The target is a Heme NO-binding domain-containing protein from Gammaproteobacteria.

Target sequence: MKGIILTEFVEFLEQTVGENTAQKIIDDSQVASEGAYSRVGQYDYHELIQLLTQSVAETEQQAEVLLQGFADHMFKVFKRDYQVFFEGTDNAISMLIQIDNHIHVEVQKLYPDAELPKFDYTLQGSQLTLRYQSPRPFAQVAYALVGACLKYFGDKEKLISSELSQDLKSATFVVATA

Starting minibinder: SELERALEELKRRFRPILREYRETGDFERMARELAELSRELLEKHRDNPEARRGINEFFLQHLFFMAFFHDPNQ

The two are predicted to dock like this:
């Protein structure tokens, strides 16, 4: 997992619960890094799961609610820092549709052993069915990012159903224009 | 089509940026270099809304994909 994701998760916690409570969450999570993440580092994705689990325990908020808040935070960060990528995007469905899978091909050439998630879709009229499959249990992260995307575009499209597998390695999302 | 040509050029120029990222691990540097490439391609295709939309959606999906879901083994 990229260090920027973990540094921004810590920043999100500090903004949400304050620095002292965020430090307590980090300490009690027993993450190997002790919360000292480099933005250029690579880390075990289980550290995010440990931080999230301890955040749930400390705040008594559901993991879904905390991940939704984190996904919204990341949209703000990327919009602030990489605004050019958001120019010309005008709705959530067009952003959620994979226009080109060439990124997977180029990533696989450089990282031949990478276990990459798959996203595929069916679009019928104004209804998008998006499917997520991954060797990793990140379906709740995918759910939160879909929600953040819909919110970013002003809730003009709505998530009308979601189904996450019990192992969190797959999900189906149905999005429709409101 | 102009969209297909834009995406083909994008693919060719994306590869060395990914290679540098593999060596540095610097996601933010990679994202800044992709932003510069995006600005160049958007200007080149300023008169084609479909090409411009395709360029931006490609990079935006890549940004989120690389950030959250790419975790290289090794």
């Amino acid at each position: 997992m990229k260090g920027i994701i973990l540094t921004e998760f810590v920043e999100f916690l500090e903004q949400t619960v304050g620095e002292n409570t965020a430090q307590k969450i980090i300490d009690d999570s027993q993450v190997a890094s002790e919360g000292a993440y480099s933005r250029v580092g690579q880390y075990d994705y289980h550290e995010l799961i440990q931080l999230l689990t301890q955040s749930v325990a400390e705040t008594e908020q559901q993991a879904e609610v905390l991940l939704q808040g984190f996904a919204d935070h990341m949209f703000k960060v990327f919009k602030r820092d990489y605004q050019v990528f958001f120019e010309g995007t005008d709705n959530a469905i067009s952003m959620l549709i994979q226009i080109d899978n060439h990124i997977h091909v180029e990533v696989q050439k450089l990282y031949p052993d990478a276990e990459l998630p798959k996203f595929d879709y069916t679009l019928q009229g104004s209804q998008l069915t998006l499917r997520y499959q991954s060797p990793r249990p990140f379906a709740q992260v995918a759910y939160a990012l879909v929600g953040a995307c819909l919110k970013y575009f002003g809730d003009k499209e709505k998530l009308i159903s979601s189904e996450l597998s019990q192992d969190l390695k797959s999900a189906t999302f149905v999005v429709a224009t409101a | 089509s102009e969209l297909e040509r834009a995406l083909e050029e994008l693919k060719r120029r994306f590869r060395p940026i990914l290679r540098e990222y593999r060596e540095t691990g610097d996601f933010e540097r990679m994202a800044r270099e992709l932003a510069e490439l995006s600005r160049e391609l958007l200007e080149k295709h300023r008169d084609n809304p479909e090409a411009r939309r395709g360029i931006n959606e490609f990079f935006l999906q890549h940004l989120f994909f690389m950030a959250f879901f790419h975790d290289p083994n090794q």

All structures and outcomes here were predicted by computation rather than measured.

## Variant 1: F59Y

In the F59Y variant, predicted binding was far weaker than in the starting design, which remained the reference (the best design so far). F59, on binder helix 3, had rested against target F85, but with tyrosine the complex could not be modelled reliably. The added hydroxyl may have been hard to accommodate in this nonpolar contact.

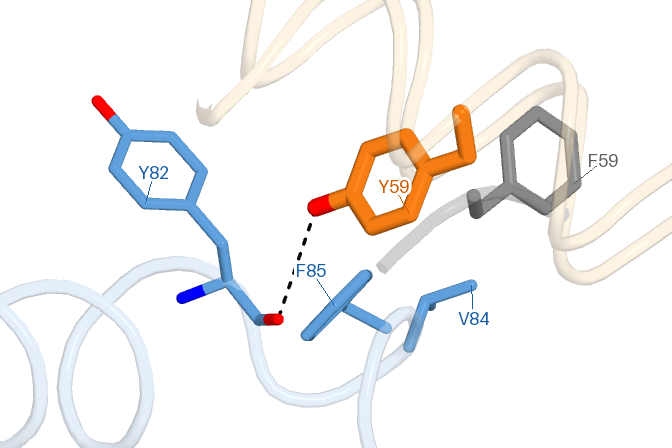
F59Y near target Y82, V84 and F85, with the old side chain gray, the new one orange and target residues blue. Only one of the repeated predictions is pictured each time, with dashes for its possible hydrogen bonds; the description keeps to bonds found in a majority of the models.

## Variant 2: F65Y

With F65Y, predicted affinity improved greatly. On helix 3, F65 had touched target H104, P117 and F119. Tyrosine lay against target I103 and F119 and hydrogen-bonded to the P117 backbone, while contacts around target F85 also shifted. The gain plausibly came from a hydroxyl that found a partner while its ring stayed packed. This variant became the reference.

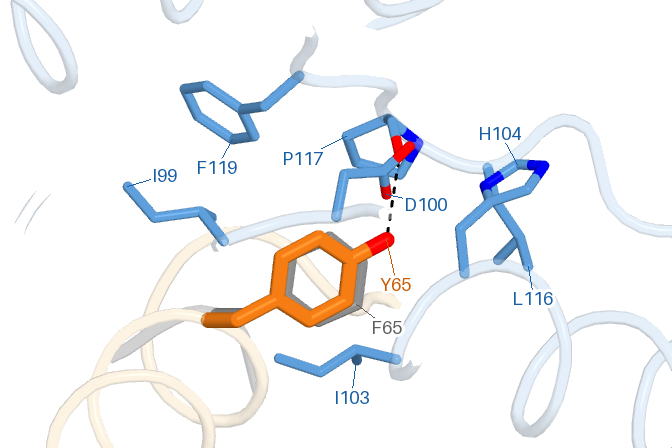
F65Y with target I103, H104, P117 and F119.

## Variant 3: F69V

When F69V was applied, modelled binding weakened sharply. F69, at the end of helix 3, had sat among target P117, F119, Y132, A142 and L145. The valine variant had no dependable placement, and its short side chain was probably unable to fill that hydrophobic pocket.

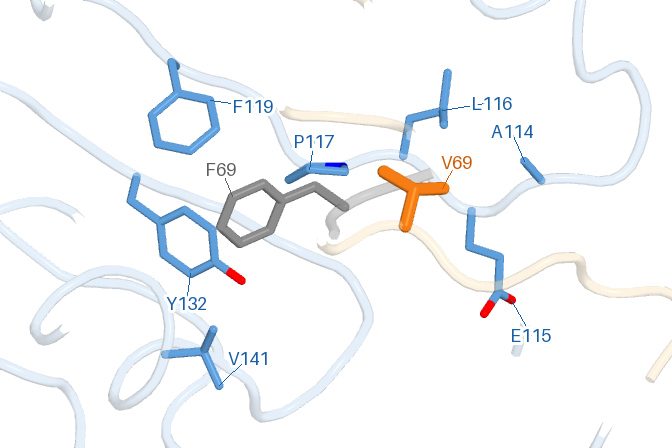
F69V with target P117, F119, Y132 and V141.

## Variant 4: E57F

Against the reference, E57F was predicted to make a far poorer binder. E57, on helix 3, had touched and hydrogen-bonded to target S94. No trustworthy complex emerged with phenylalanine, whose ring cannot make that bond and may be too bulky for this polar spot.

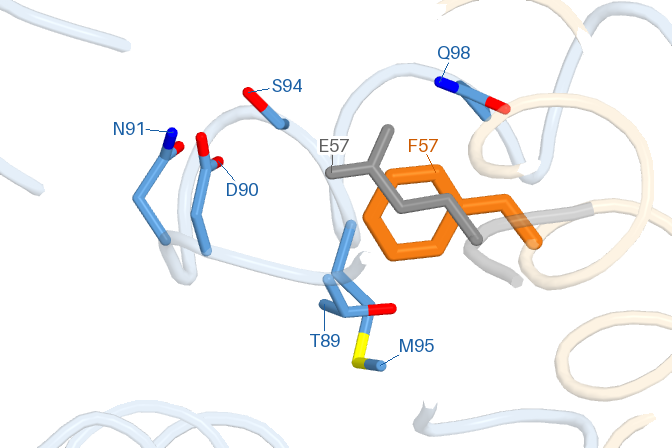
E57F with target D90, S94 and Q98.

## Variant 5: L60F

Introducing L60F severely impaired predicted binding. On helix 3, leucine had contacted target F85, F86 and M95, and phenylalanine traded F85 for F75. Elsewhere, binder L18 lost target E106 and V107, and binder F27 lost target F78. The larger ring may have nudged the whole binder out of its fit.

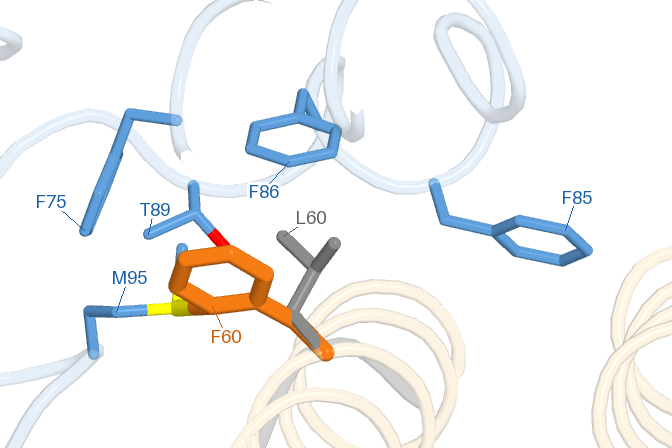
L60F with target F75, F85, F86 and M95.

## Variant 6: F64L

After F64L, the binder showed a large loss in computed affinity. F64, on helix 3, had nestled among target F75, F78, F86 and L145. With leucine, the binding mode became uncertain, suggesting that this aromatic cluster needed a ring's size and shape as well as its hydrophobicity.

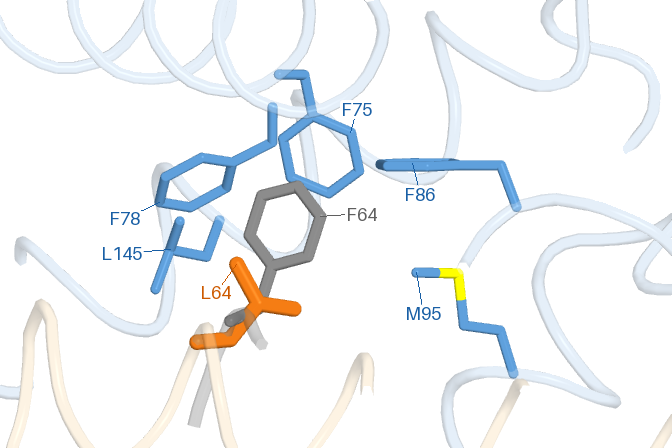
F64L with target F75, F78, F86 and L145.

## Variant 7: F64Y

In the F64Y variant, the predicted hold on the target was much weaker than in the reference. Tyrosine kept the ring that had met target F75, F78, F86 and L145, yet gave no reliable complex. Its hydroxyl probably lacked room or a partner. Together with F64L, this pointed to a pocket selective for both shape and nonpolar character.

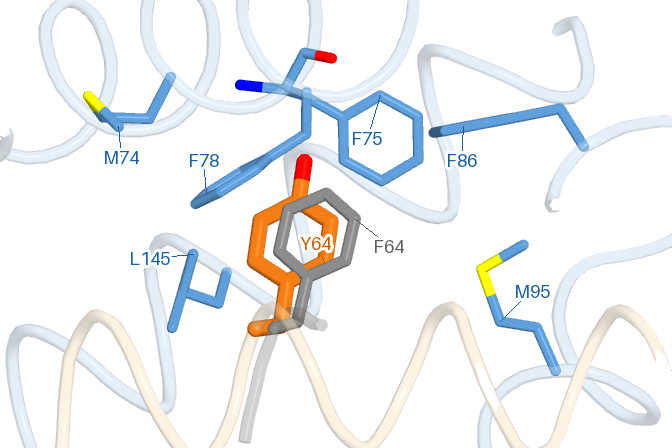
F64Y with target M74, F75, F78, F86 and L145.

## Variant 8: L60D

With L60D, computed affinity worsened greatly. Leucine's neighbours, target F85, F86 and M95, were all nonpolar, and the aspartate variant could not be placed with confidence. Burying a charge there would likely be costly. Given L60F as well, the site seemed to prefer a medium-sized hydrophobic residue.

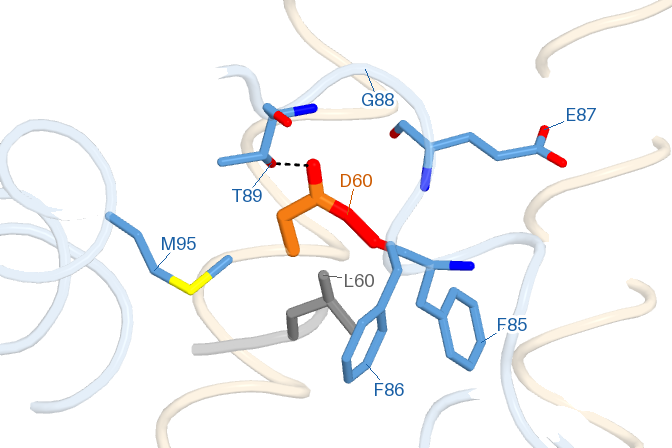
L60D with target F85, F86 and M95.

## Variant 9: Y65W

When Y65W was applied, predicted binding weakened drastically. Tryptophan kept target I103 and F119 and also leaned on V107, L116 and P117, but lost the hydrogen bond to the P117 backbone. The helix 2 contacts gained with F65Y disappeared too. Since tyrosine beat both phenylalanine and tryptophan, its hydrogen bond probably mattered more than extra ring surface.

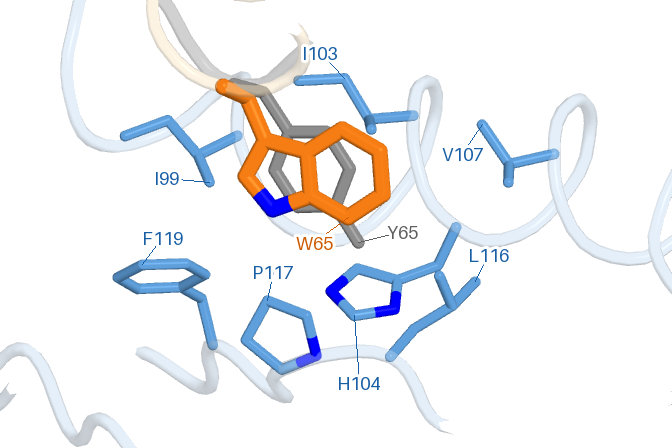
Y65W with target I103, V107, L116, P117 and F119.

## Variant 10: K11Y

Compared with the reference, K11Y was predicted to leave a much poorer binder. K11, on helix 1, had touched only target H102, yet tyrosine left the complex without a reliable arrangement. That contact does not explain so large an effect.

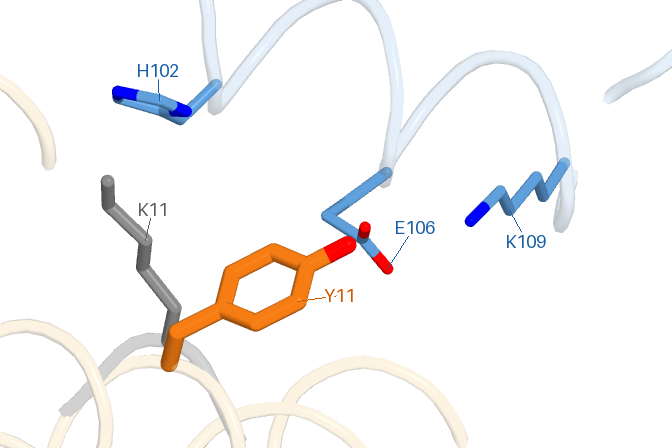
K11Y laid onto the earlier design's pose, with target H102, E106 and K109.

## Variant 11: D71Q

Once introduced, D71Q strongly impaired modelled binding. In the loop after helix 3, D71 had hydrogen-bonded to the backbone of target M1 and formed a salt bridge with target R136. Glutamine kept the hydrogen bond and still touched R136, but a neutral amide cannot form a salt bridge. The missing charge was the likely cause, although contacts on helices 1 and 2 also changed.

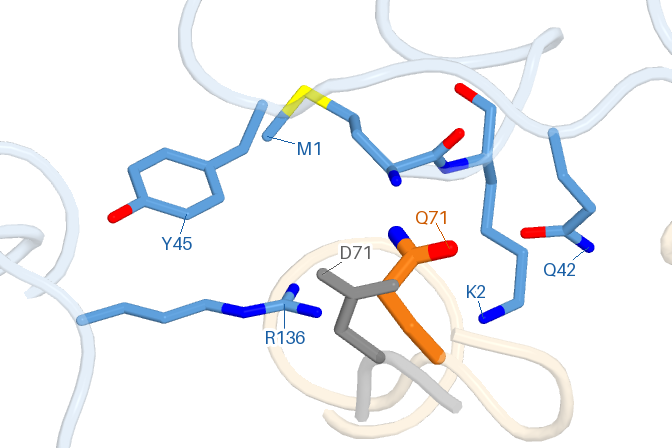
D71Q with target M1, K2 and R136.

## Variant 12: A67D

After A67D, expected affinity fell far below that of the reference. The small methyl group of A67, on helix 3, had fitted against target F78. Aspartate gave no credible bound structure, plausibly because it pushed both bulk and charge against that ring.

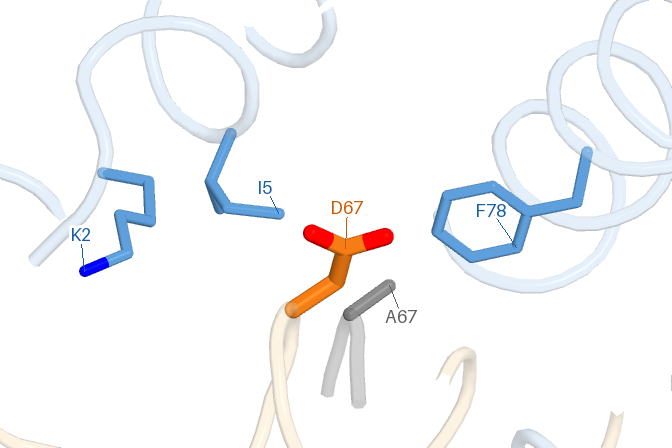
A67D with target K2, I5 and F78.

## Variant 13: F27K

In the F27K variant, computed binding was far weaker. F27, on helix 2, had covered target K2, I4 and F78, whereas the lysine variant had no well-defined placement. Lysine would offer this patch less nonpolar surface and might be repelled by target K2.

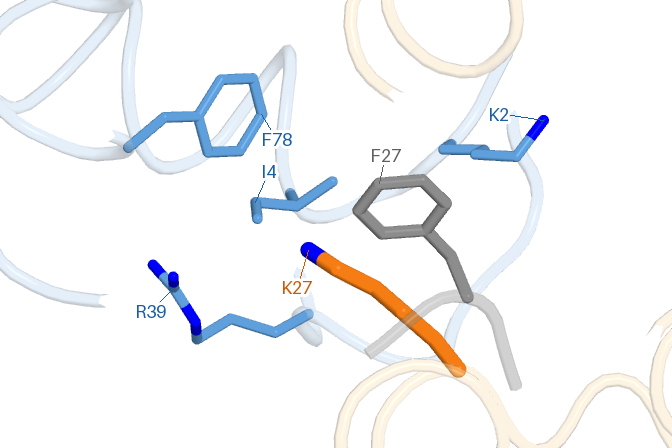
F27K laid onto the earlier design's pose, with target K2, I4, R39 and F78.

## Variant 14: D71G

With D71G, predicted affinity worsened sharply. Glycine removed the side chain that had paired with target R136 beside M1, and no reliable complex resulted. A floppier loop may have contributed, but the feature shared with D71Q was loss of the negative charge.

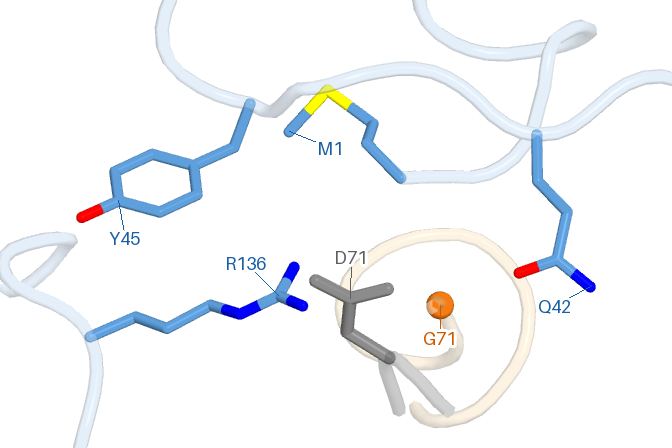
D71G with target M1, Y45 and R136.

## Variant 15: H70F

When H70F was applied, modelled binding strengthened. In the loop after helix 3, H70 had touched target V107 and Y111 and hydrogen-bonded through its backbone to target K2. Phenylalanine kept all of this and reached target L116. Binder Q61 also gained contact with target I99, and the backbone of binder F68 bonded to target R136. A nonpolar ring probably suited these largely hydrophobic surroundings better. This variant, carrying F65Y and H70F, became the reference.

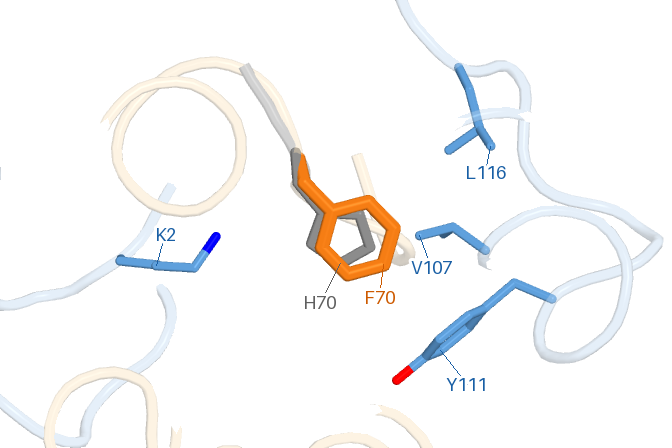
H70F with target K2, V107, Y111 and L116.

## Variant 16: N56T

Against the new reference, N56T was predicted to leave binding about the same. On helix 3, N56 had touched target F85 and G88 and hydrogen-bonded to the G88 backbone. Threonine kept both neighbours, lost the bond and reached target T89, perhaps an even trade. The substitution was not carried forward.

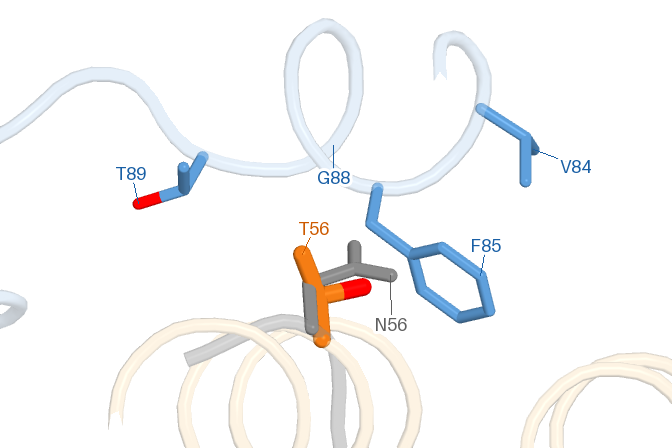
N56T with target F85, G88 and T89.

## Variant 17: Q61S

Introducing Q61S had little effect on predicted binding. On helix 3, Q61 had contacted target M95, Q98 and I99, with a hydrogen bond to the M95 backbone. Serine retained only Q98 and I99, and binder L18 lost target E106. The bond to M95 therefore appeared dispensable, though the reference kept glutamine.

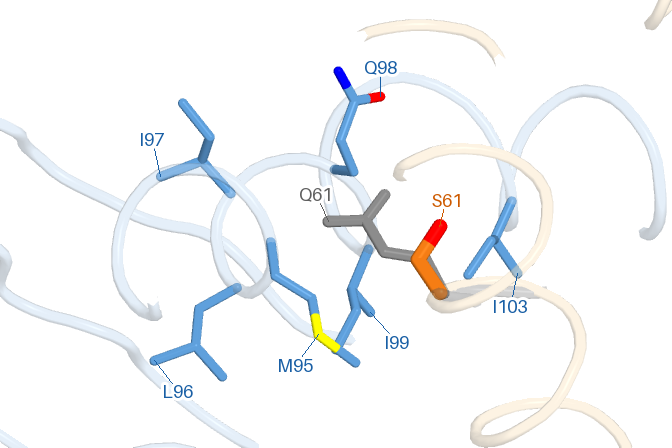
Q61S with target M95, Q98 and I99.

## What the predictions favor

The best design overall carried F65Y and H70F and was predicted to bind far better than the start.

Final sequence: SELERALEELKRRFRPILREYRETGDFERMARELAELSRELLEKHRDNPEARRGINEFFLQHLFYMAFFFDPNQ

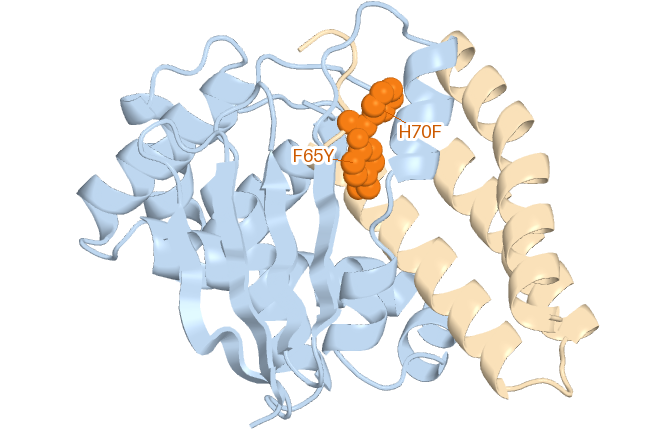
The final complex, with the target pale blue, the binder pale orange and the side chains that differ from the start as orange spheres.

Binder helix 3 and the following loop carried the core of the modelled interface. The predictions favored closely fitted nonpolar side chains there: phenylalanine at 59, 64, 69 and 70, leucine at 60 and alanine at 67, supported by F27 on helix 2. Binder F68 also sat among hydrophobic target residues, but was never varied.

Polar groups were favored where they had specific partners: tyrosine at 65 for the target P117 backbone, aspartate at 71 for target R136, and glutamate at 57 for target S94. Not every hydrogen bond seemed essential, since positions 56 and 61 tolerated smaller polar residues. Lysine was preferred to tyrosine at 11, for unclear reasons.

The predictions argued against putting charge at binder positions 27, 60 or 67, adding hydroxyls to the rings at 59 or 64, shrinking 64 or 69, using bulkier rings at 60 or 65, and removing the negative charge at 71.